# Mutations in a nanobody against a bacterial thioredoxin-like fold domain-containing protein

The target was a thioredoxin-like fold domain-containing protein from bacteria.

Target sequence: MNVRIIATRGCSHRHNLERELKDLAIVYEVLFVEDHPEIVQRYNIRHSPNLVVDEEVVFRRQPTEDELRALFKSN

Starting nanobody, numbered sequentially along the chain: EVQLVESGGGLVQPGGSLTLSCAASGFTISDYQMAWYRQAPGKKRELVAFITIDNSAYYMDSVKGRFTISRDNAKNSVYLQMNSLRAEDTAVYYCAAGEDILRASSWGQGTLVTVSS

All structures and binding effects described here were predicted by computation, and none was measured in an experiment.

## I101->G

The mutation I101->G, in CDR3 of the nanobody, was predicted to be tolerated, with affinity about unchanged. It removed a branched hydrocarbon side chain and allowed the backbone more freedom. Neither version could be placed reliably on the target, so no contact explained the result. The starting design remained the parent.

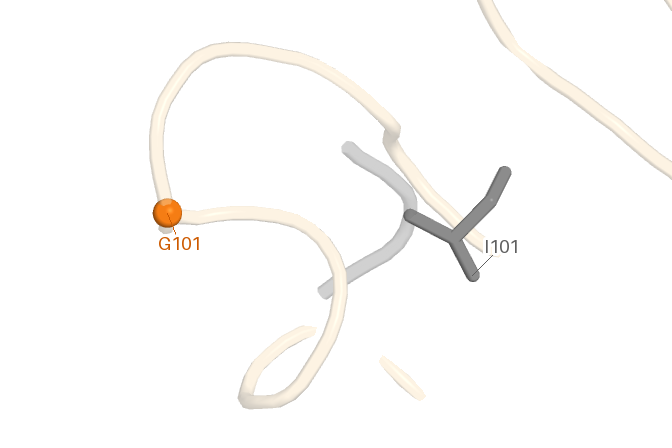
I101->G is shown with the parent overlaid on the new pose, the old side chain in gray and the new in orange; target residues, blue in the close-ups, were too distant to draw here. The close-ups each come from a single predicted structure, whose polar contacts are dashed; the text goes by what most predictions agree on, which may be fewer bonds.

## T52->H and D100->Q

Predicted affinity was lower when T52->H in CDR2 was combined with D100->Q in CDR3. A small hydroxyl side chain became an imidazole ring, and an acid became a neutral amide. Without a dependable model of either complex, the loss could not be assigned to one mutation, and both were dropped.

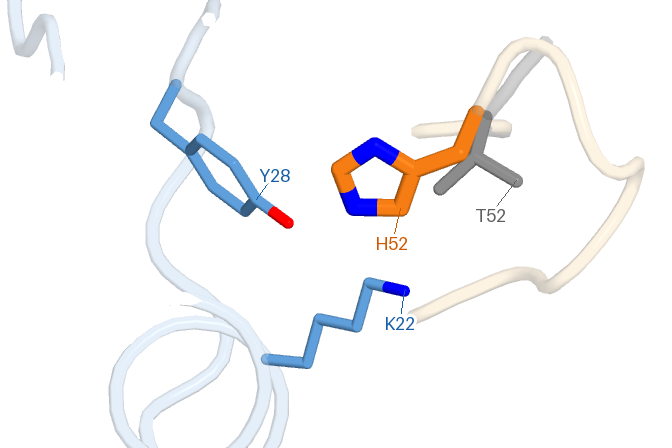
T52->H is shown with target K22 and Y28, the parent overlaid on the new pose.

## D100->Y

The CDR3 mutation D100->Y was predicted to be damaging. Either the lost negative charge or the added aromatic bulk could have been responsible, but the binding geometry was too uncertain to tell. The parent kept D100.

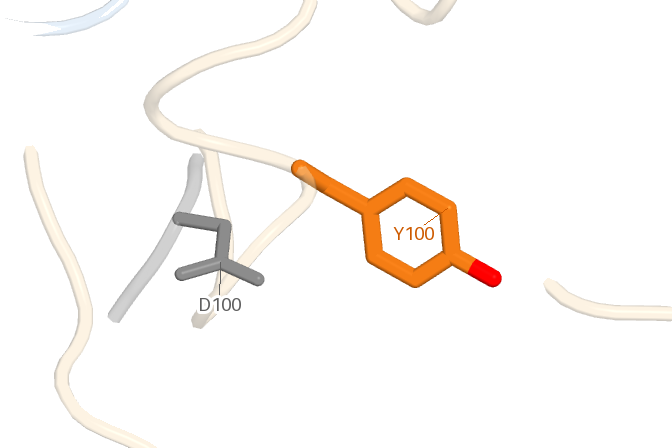
D100->Y is shown with the parent overlaid on the new pose and no target residue nearby.

## Y58->V and I101->L

A design carrying Y58->V in CDR2 and I101->L in CDR3 had lower predicted affinity than the parent. The first mutation removed an aromatic ring, while the second changed only the branching of a hydrophobic side chain. There were no trustworthy contacts to compare, and neither was retained.

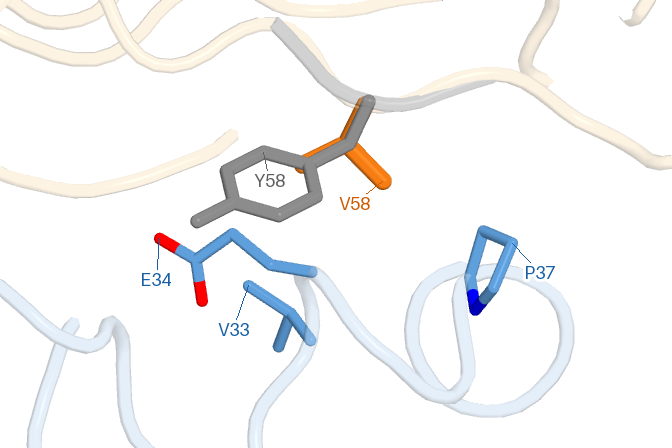
Y58->V appears with target V33, E34 and P37, the parent superimposed on the new pose.

## F50->Q

In CDR2, F50->Q was predicted to be damaging. Because a polar amide replaced a phenyl ring, the result suggested that a large nonpolar group was useful here, although no reliable pose showed why. F50 stayed.

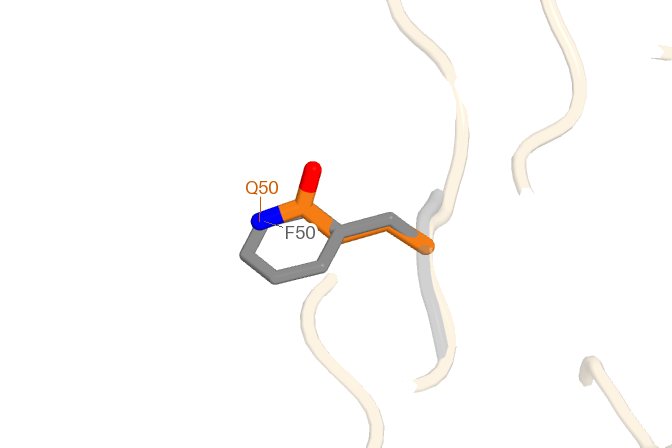
F50->Q is shown with the parent superimposed on the new pose and no target residue in range.

## I53->T and D100->T

Together, I53->T in CDR2 and D100->T in CDR3 lowered predicted affinity. One threonine added polarity at a hydrophobic position, and the other removed a charge. The placement of the nanobody remained unresolved, leaving the cause open, and the parent was unchanged.

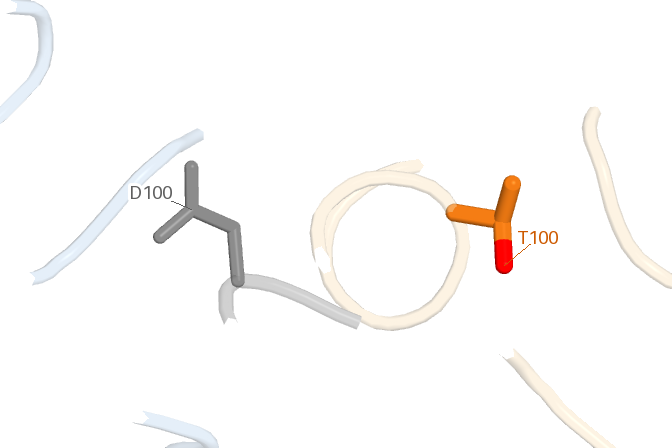
D100->T appears with the parent overlaid on the new pose and no target residue close enough to draw.

## E99->I

Predicted affinity was lower with E99->I, which exchanged an acidic CDR3 side chain for a hydrophobic one. The modelled complexes were too doubtful to supply an explanation, and the mutation was discarded.

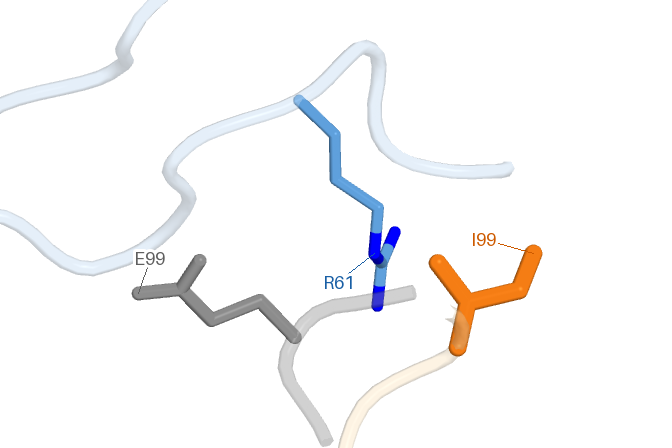
E99->I is shown with target R61, the parent overlaid on the new pose.

## E99->R and D100->E

The neighboring CDR3 mutations E99->R and D100->E were predicted to be damaging as a pair. The first reversed a charge, whereas the second lengthened an acidic side chain. Like the preceding design, this one was consistent with a preference for the nanobody's original E99, but no credible contact supported that inference. Neither mutation was kept.

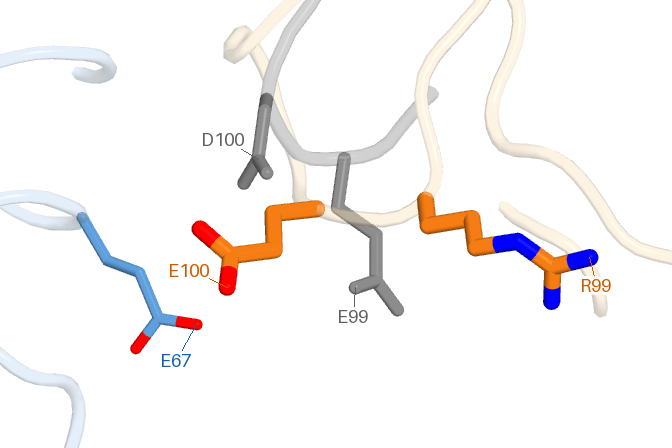
D100->E and E99->R appear with target E67, the parent superimposed on the new pose.

## Y58->L

With Y58->L as its only mutation, the next design had lower predicted affinity and was set aside. Leucine kept this CDR2 position hydrophobic but lacked the flat ring and hydroxyl of tyrosine, as valine had. One of those features may have mattered, although the pose was still uncertain.

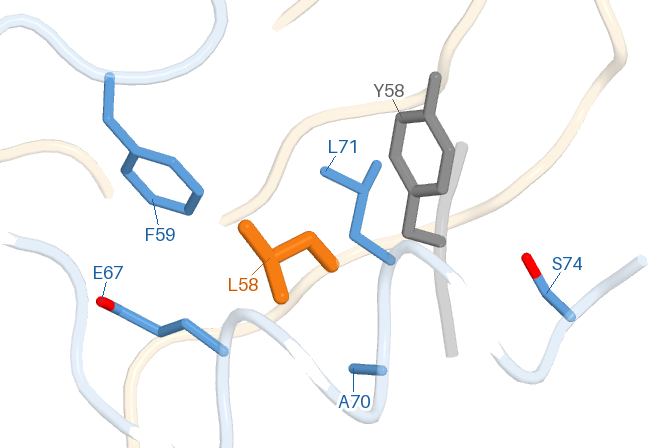
Y58->L is shown with target F59, E67, A70, L71 and S74.

## T52->D and Y59->D

Combining T52->D and Y59->D was predicted to be damaging. Both added negative charge to CDR2, and the second also removed an aromatic ring. No well-defined interface was available to separate these effects, so the cause was unclear. The starting design remained the parent.

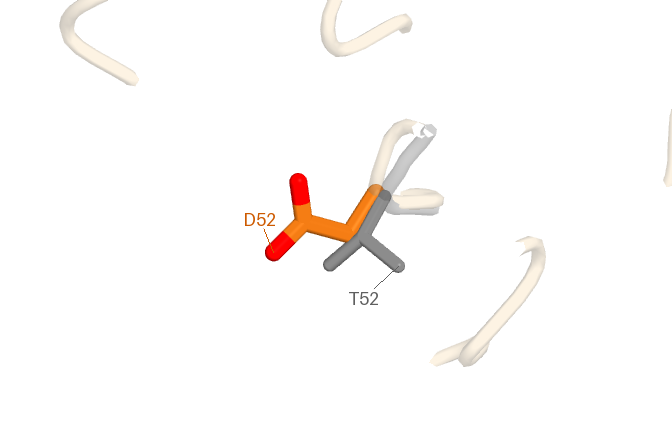
T52->D is shown with the parent overlaid on the new pose and no target residue nearby.

## I53->P and D54->K

The CDR2 mutations I53->P and D54->K were predicted to be advantageous together, and this design became the parent. The nanobody now adopted a pose reliable enough to interpret. Its K54 lay against E56, on a strand of the target, and formed a backbone hydrogen bond with it, while P53 only grazed the same glutamate.

Replacing the nanobody's aspartate may have relieved repulsion from target E56, and proline may have restricted the loop to a suitable shape. Neither mutation was examined alone, so the credit belonged to the pair.

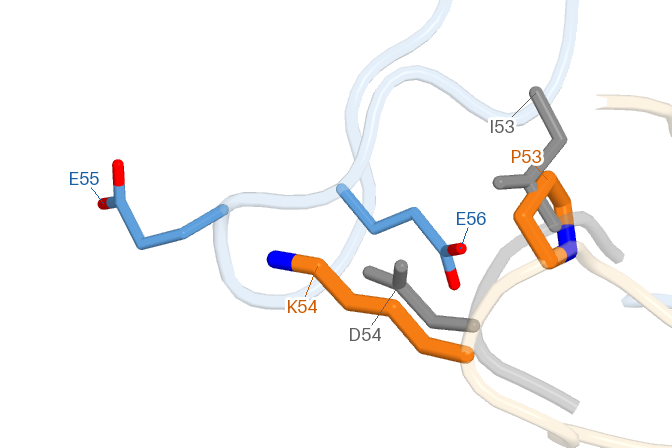
D54->K and I53->P are shown with target E55 and E56.

## G98->D

Predicted affinity was higher with G98->D in CDR3, and the mutation was carried into the parent. The glycine had made no persistent contact with the target, whereas the aspartate formed a salt bridge with R61 in a target loop. The gain probably came from giving this arginine an oppositely charged partner at a position that had lacked a side chain.

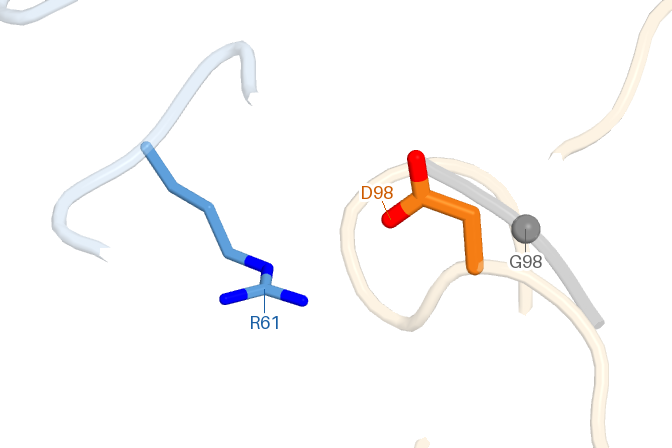
G98->D is shown with target R61.

## F50->V

The CDR2 mutation F50->V was predicted to be severely damaging. In the parent, the phenyl ring rested against V58 and F59 on a target strand and against E67 and A70 on a target helix. With valine, the nanobody could no longer be positioned reliably.

Valine was presumably too short to span strand and helix. Taken with the earlier glutamine result, this suggested that the position needed both size and nonpolar surface. The parent retained F50.

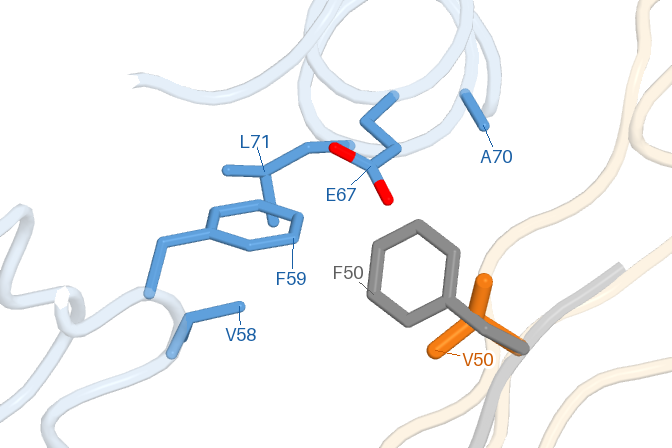
F50->V appears with target V58, F59, E67, A70 and L71, the variant overlaid on the parent's pose.

## Q33->I and R103->D

Pairing Q33->I in CDR1 with R103->D in CDR3 gave lower predicted affinity. Q33 had only brushed target V58 and F59, and isoleucine packed against both. Meanwhile, the nanobody's F50 lost contact with target V58 and gained contact with target L71. Neither arginine nor aspartate at position 103 engaged the target consistently.

The isoleucine may have displaced F50 from a better arrangement, although the charge reversal in CDR3 could also have contributed. Both mutations were dropped.

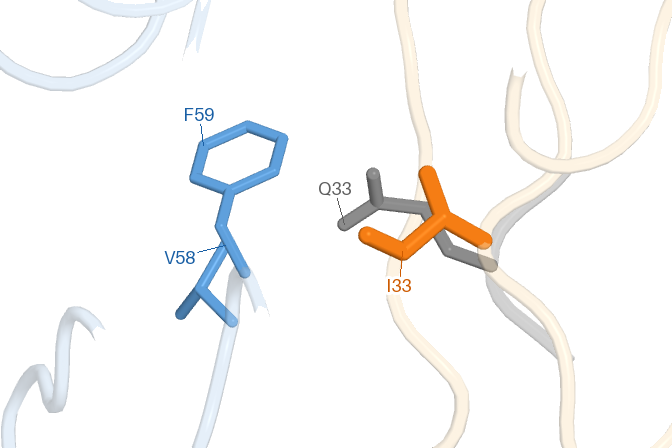
Q33->I is shown with target V58 and F59.

## D98->Y

In CDR3, D98->Y was predicted to be damaging. Tyrosine lay against target F59 and R61, but the salt bridge to R61 was lost. Since aspartate fared better than both glycine and tyrosine, charge pairing appeared to be worth more here than added contact surface. D98 remained in the parent.

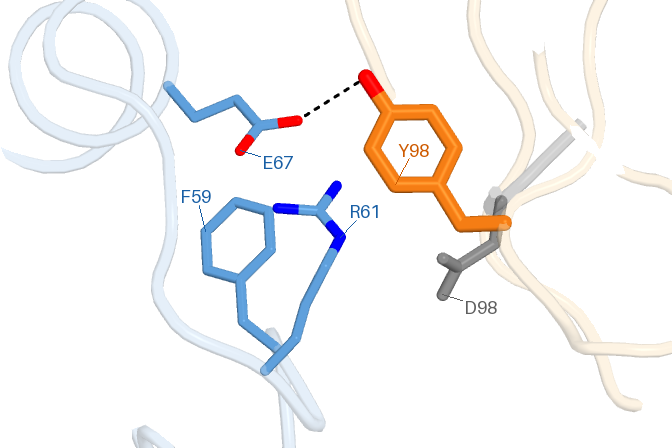
D98->Y is shown with target F59, R61 and E67.

## T52->Y and K54->Y

Predicted affinity was far lower after the CDR2 mutations T52->Y and K54->Y. In the parent, both residues sat against target E56 and were hydrogen-bonded to it, K54 by a backbone bond. The new design had no dependable binding mode.

The bulky rings may have crowded this close polar fit, and losing the lysine removed a positive charge beside an acidic residue. The share of each mutation was unknown, and neither was adopted.

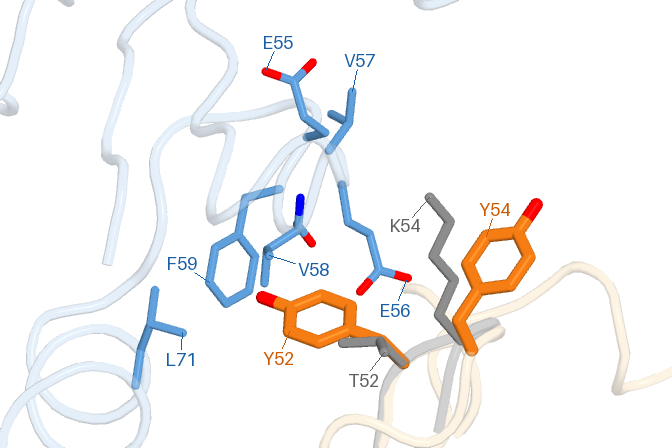
T52->Y and K54->Y appear with target E55, E56, V57, V58, F59 and L71, the variant overlaid on the parent's pose.

## S56->R and I101->G

The combination of S56->R in CDR2 and I101->G in CDR3 was predicted to be advantageous, giving a new parent. The nanobody's S56 had scarcely reached target E56. Arginine formed a salt bridge with that glutamate and donated hydrogen bonds to the backbone of target V53 and D54, interactions well suited to its long reach and guanidinium group.

In CDR3, I101 had made no lasting contact, while G101 lightly touched target H47, R60 and R61. The adjacent nanobody residue D100 gained a salt bridge with target R46, perhaps because glycine let the loop settle closer. I101->G alone had made little difference earlier, but in a parent without a defined pose, so the gain could not be credited solely to arginine.

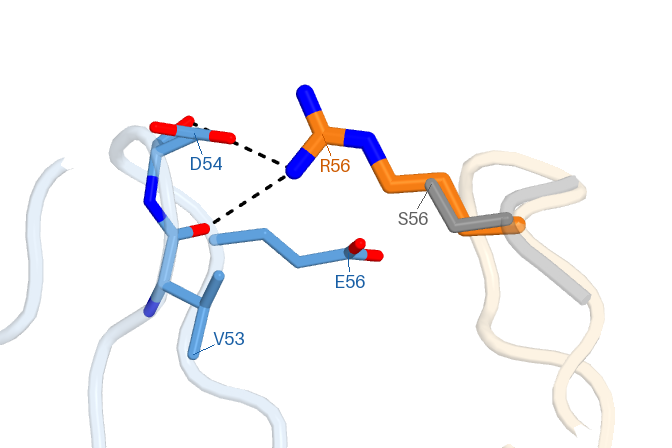
S56->R is shown with target V53, D54 and E56.

## D31->N and A57->N

D31->N in CDR1 and A57->N in CDR2 were predicted to be tolerated, leaving affinity about the same. Neither position made sustained contact with the target before or after mutation, which probably explained the lack of effect. The parent was retained.

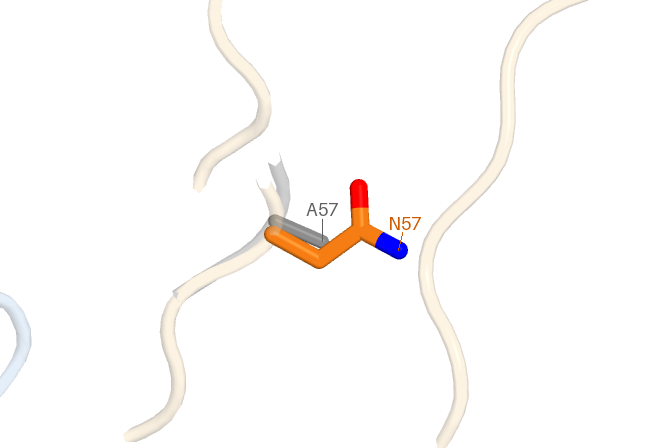
A57->N is shown with no target residue close enough to draw.

## The best design overall

The best design carried I53->P, D54->K, S56->R, G98->D and I101->G. Its predicted affinity was far higher than that of the starting nanobody, although its interface was modelled with only moderate confidence.

Final sequence: EVQLVESGGGLVQPGGSLTLSCAASGFTISDYQMAWYRQAPGKKRELVAFITPKNRAYYMDSVKGRFTISRDNAKNSVYLQMNSLRAEDTAVYYCAADEDGLRASSWGQGTLVTVSS

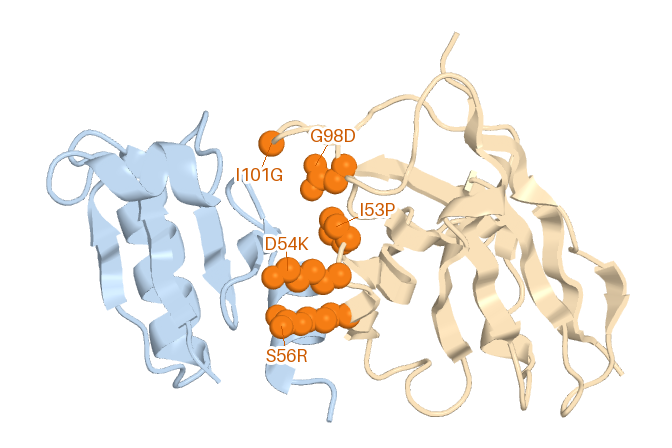
The whole final complex is shown with the target in pale blue, the nanobody in pale orange and the side chains that differ from the start as orange spheres.

## What the predictions favored in a binder

The predictions favored a large aromatic side chain at nanobody position 50, where phenylalanine bridged the target's V58 and F59 to the helix bearing E67 and A70. Nanobody Y58, preferred over leucine in the starting design, covered target A70 and L71. Framework residues L47 and M60 also lay against that helix, and K64 hydrogen-bonded to the backbone of target S74, though these framework positions were never varied.

Around the acidic target residue E56, the predictions favored polar and basic CDR2 residues: a compact T52, K54 alongside P53, and a long R56. The target's basic loops were matched by acids in CDR3, with nanobody D98 paired to R61 and D100, next to a flexible G101, paired to R46. In the final model, nanobody Q33 also hydrogen-bonded to the backbone of target V58, and nanobody R103 formed a salt bridge with target E67 despite lying near the like charge of target R61.

The changes to avoid, on these predictions, were a smaller or polar residue at nanobody position 50, paired bulky rings at 52 and 54, and loss of the acids at 98 to 100. Additional hydrophobic contact was not favored where it came with a shift in F50 or replaced a salt bridge.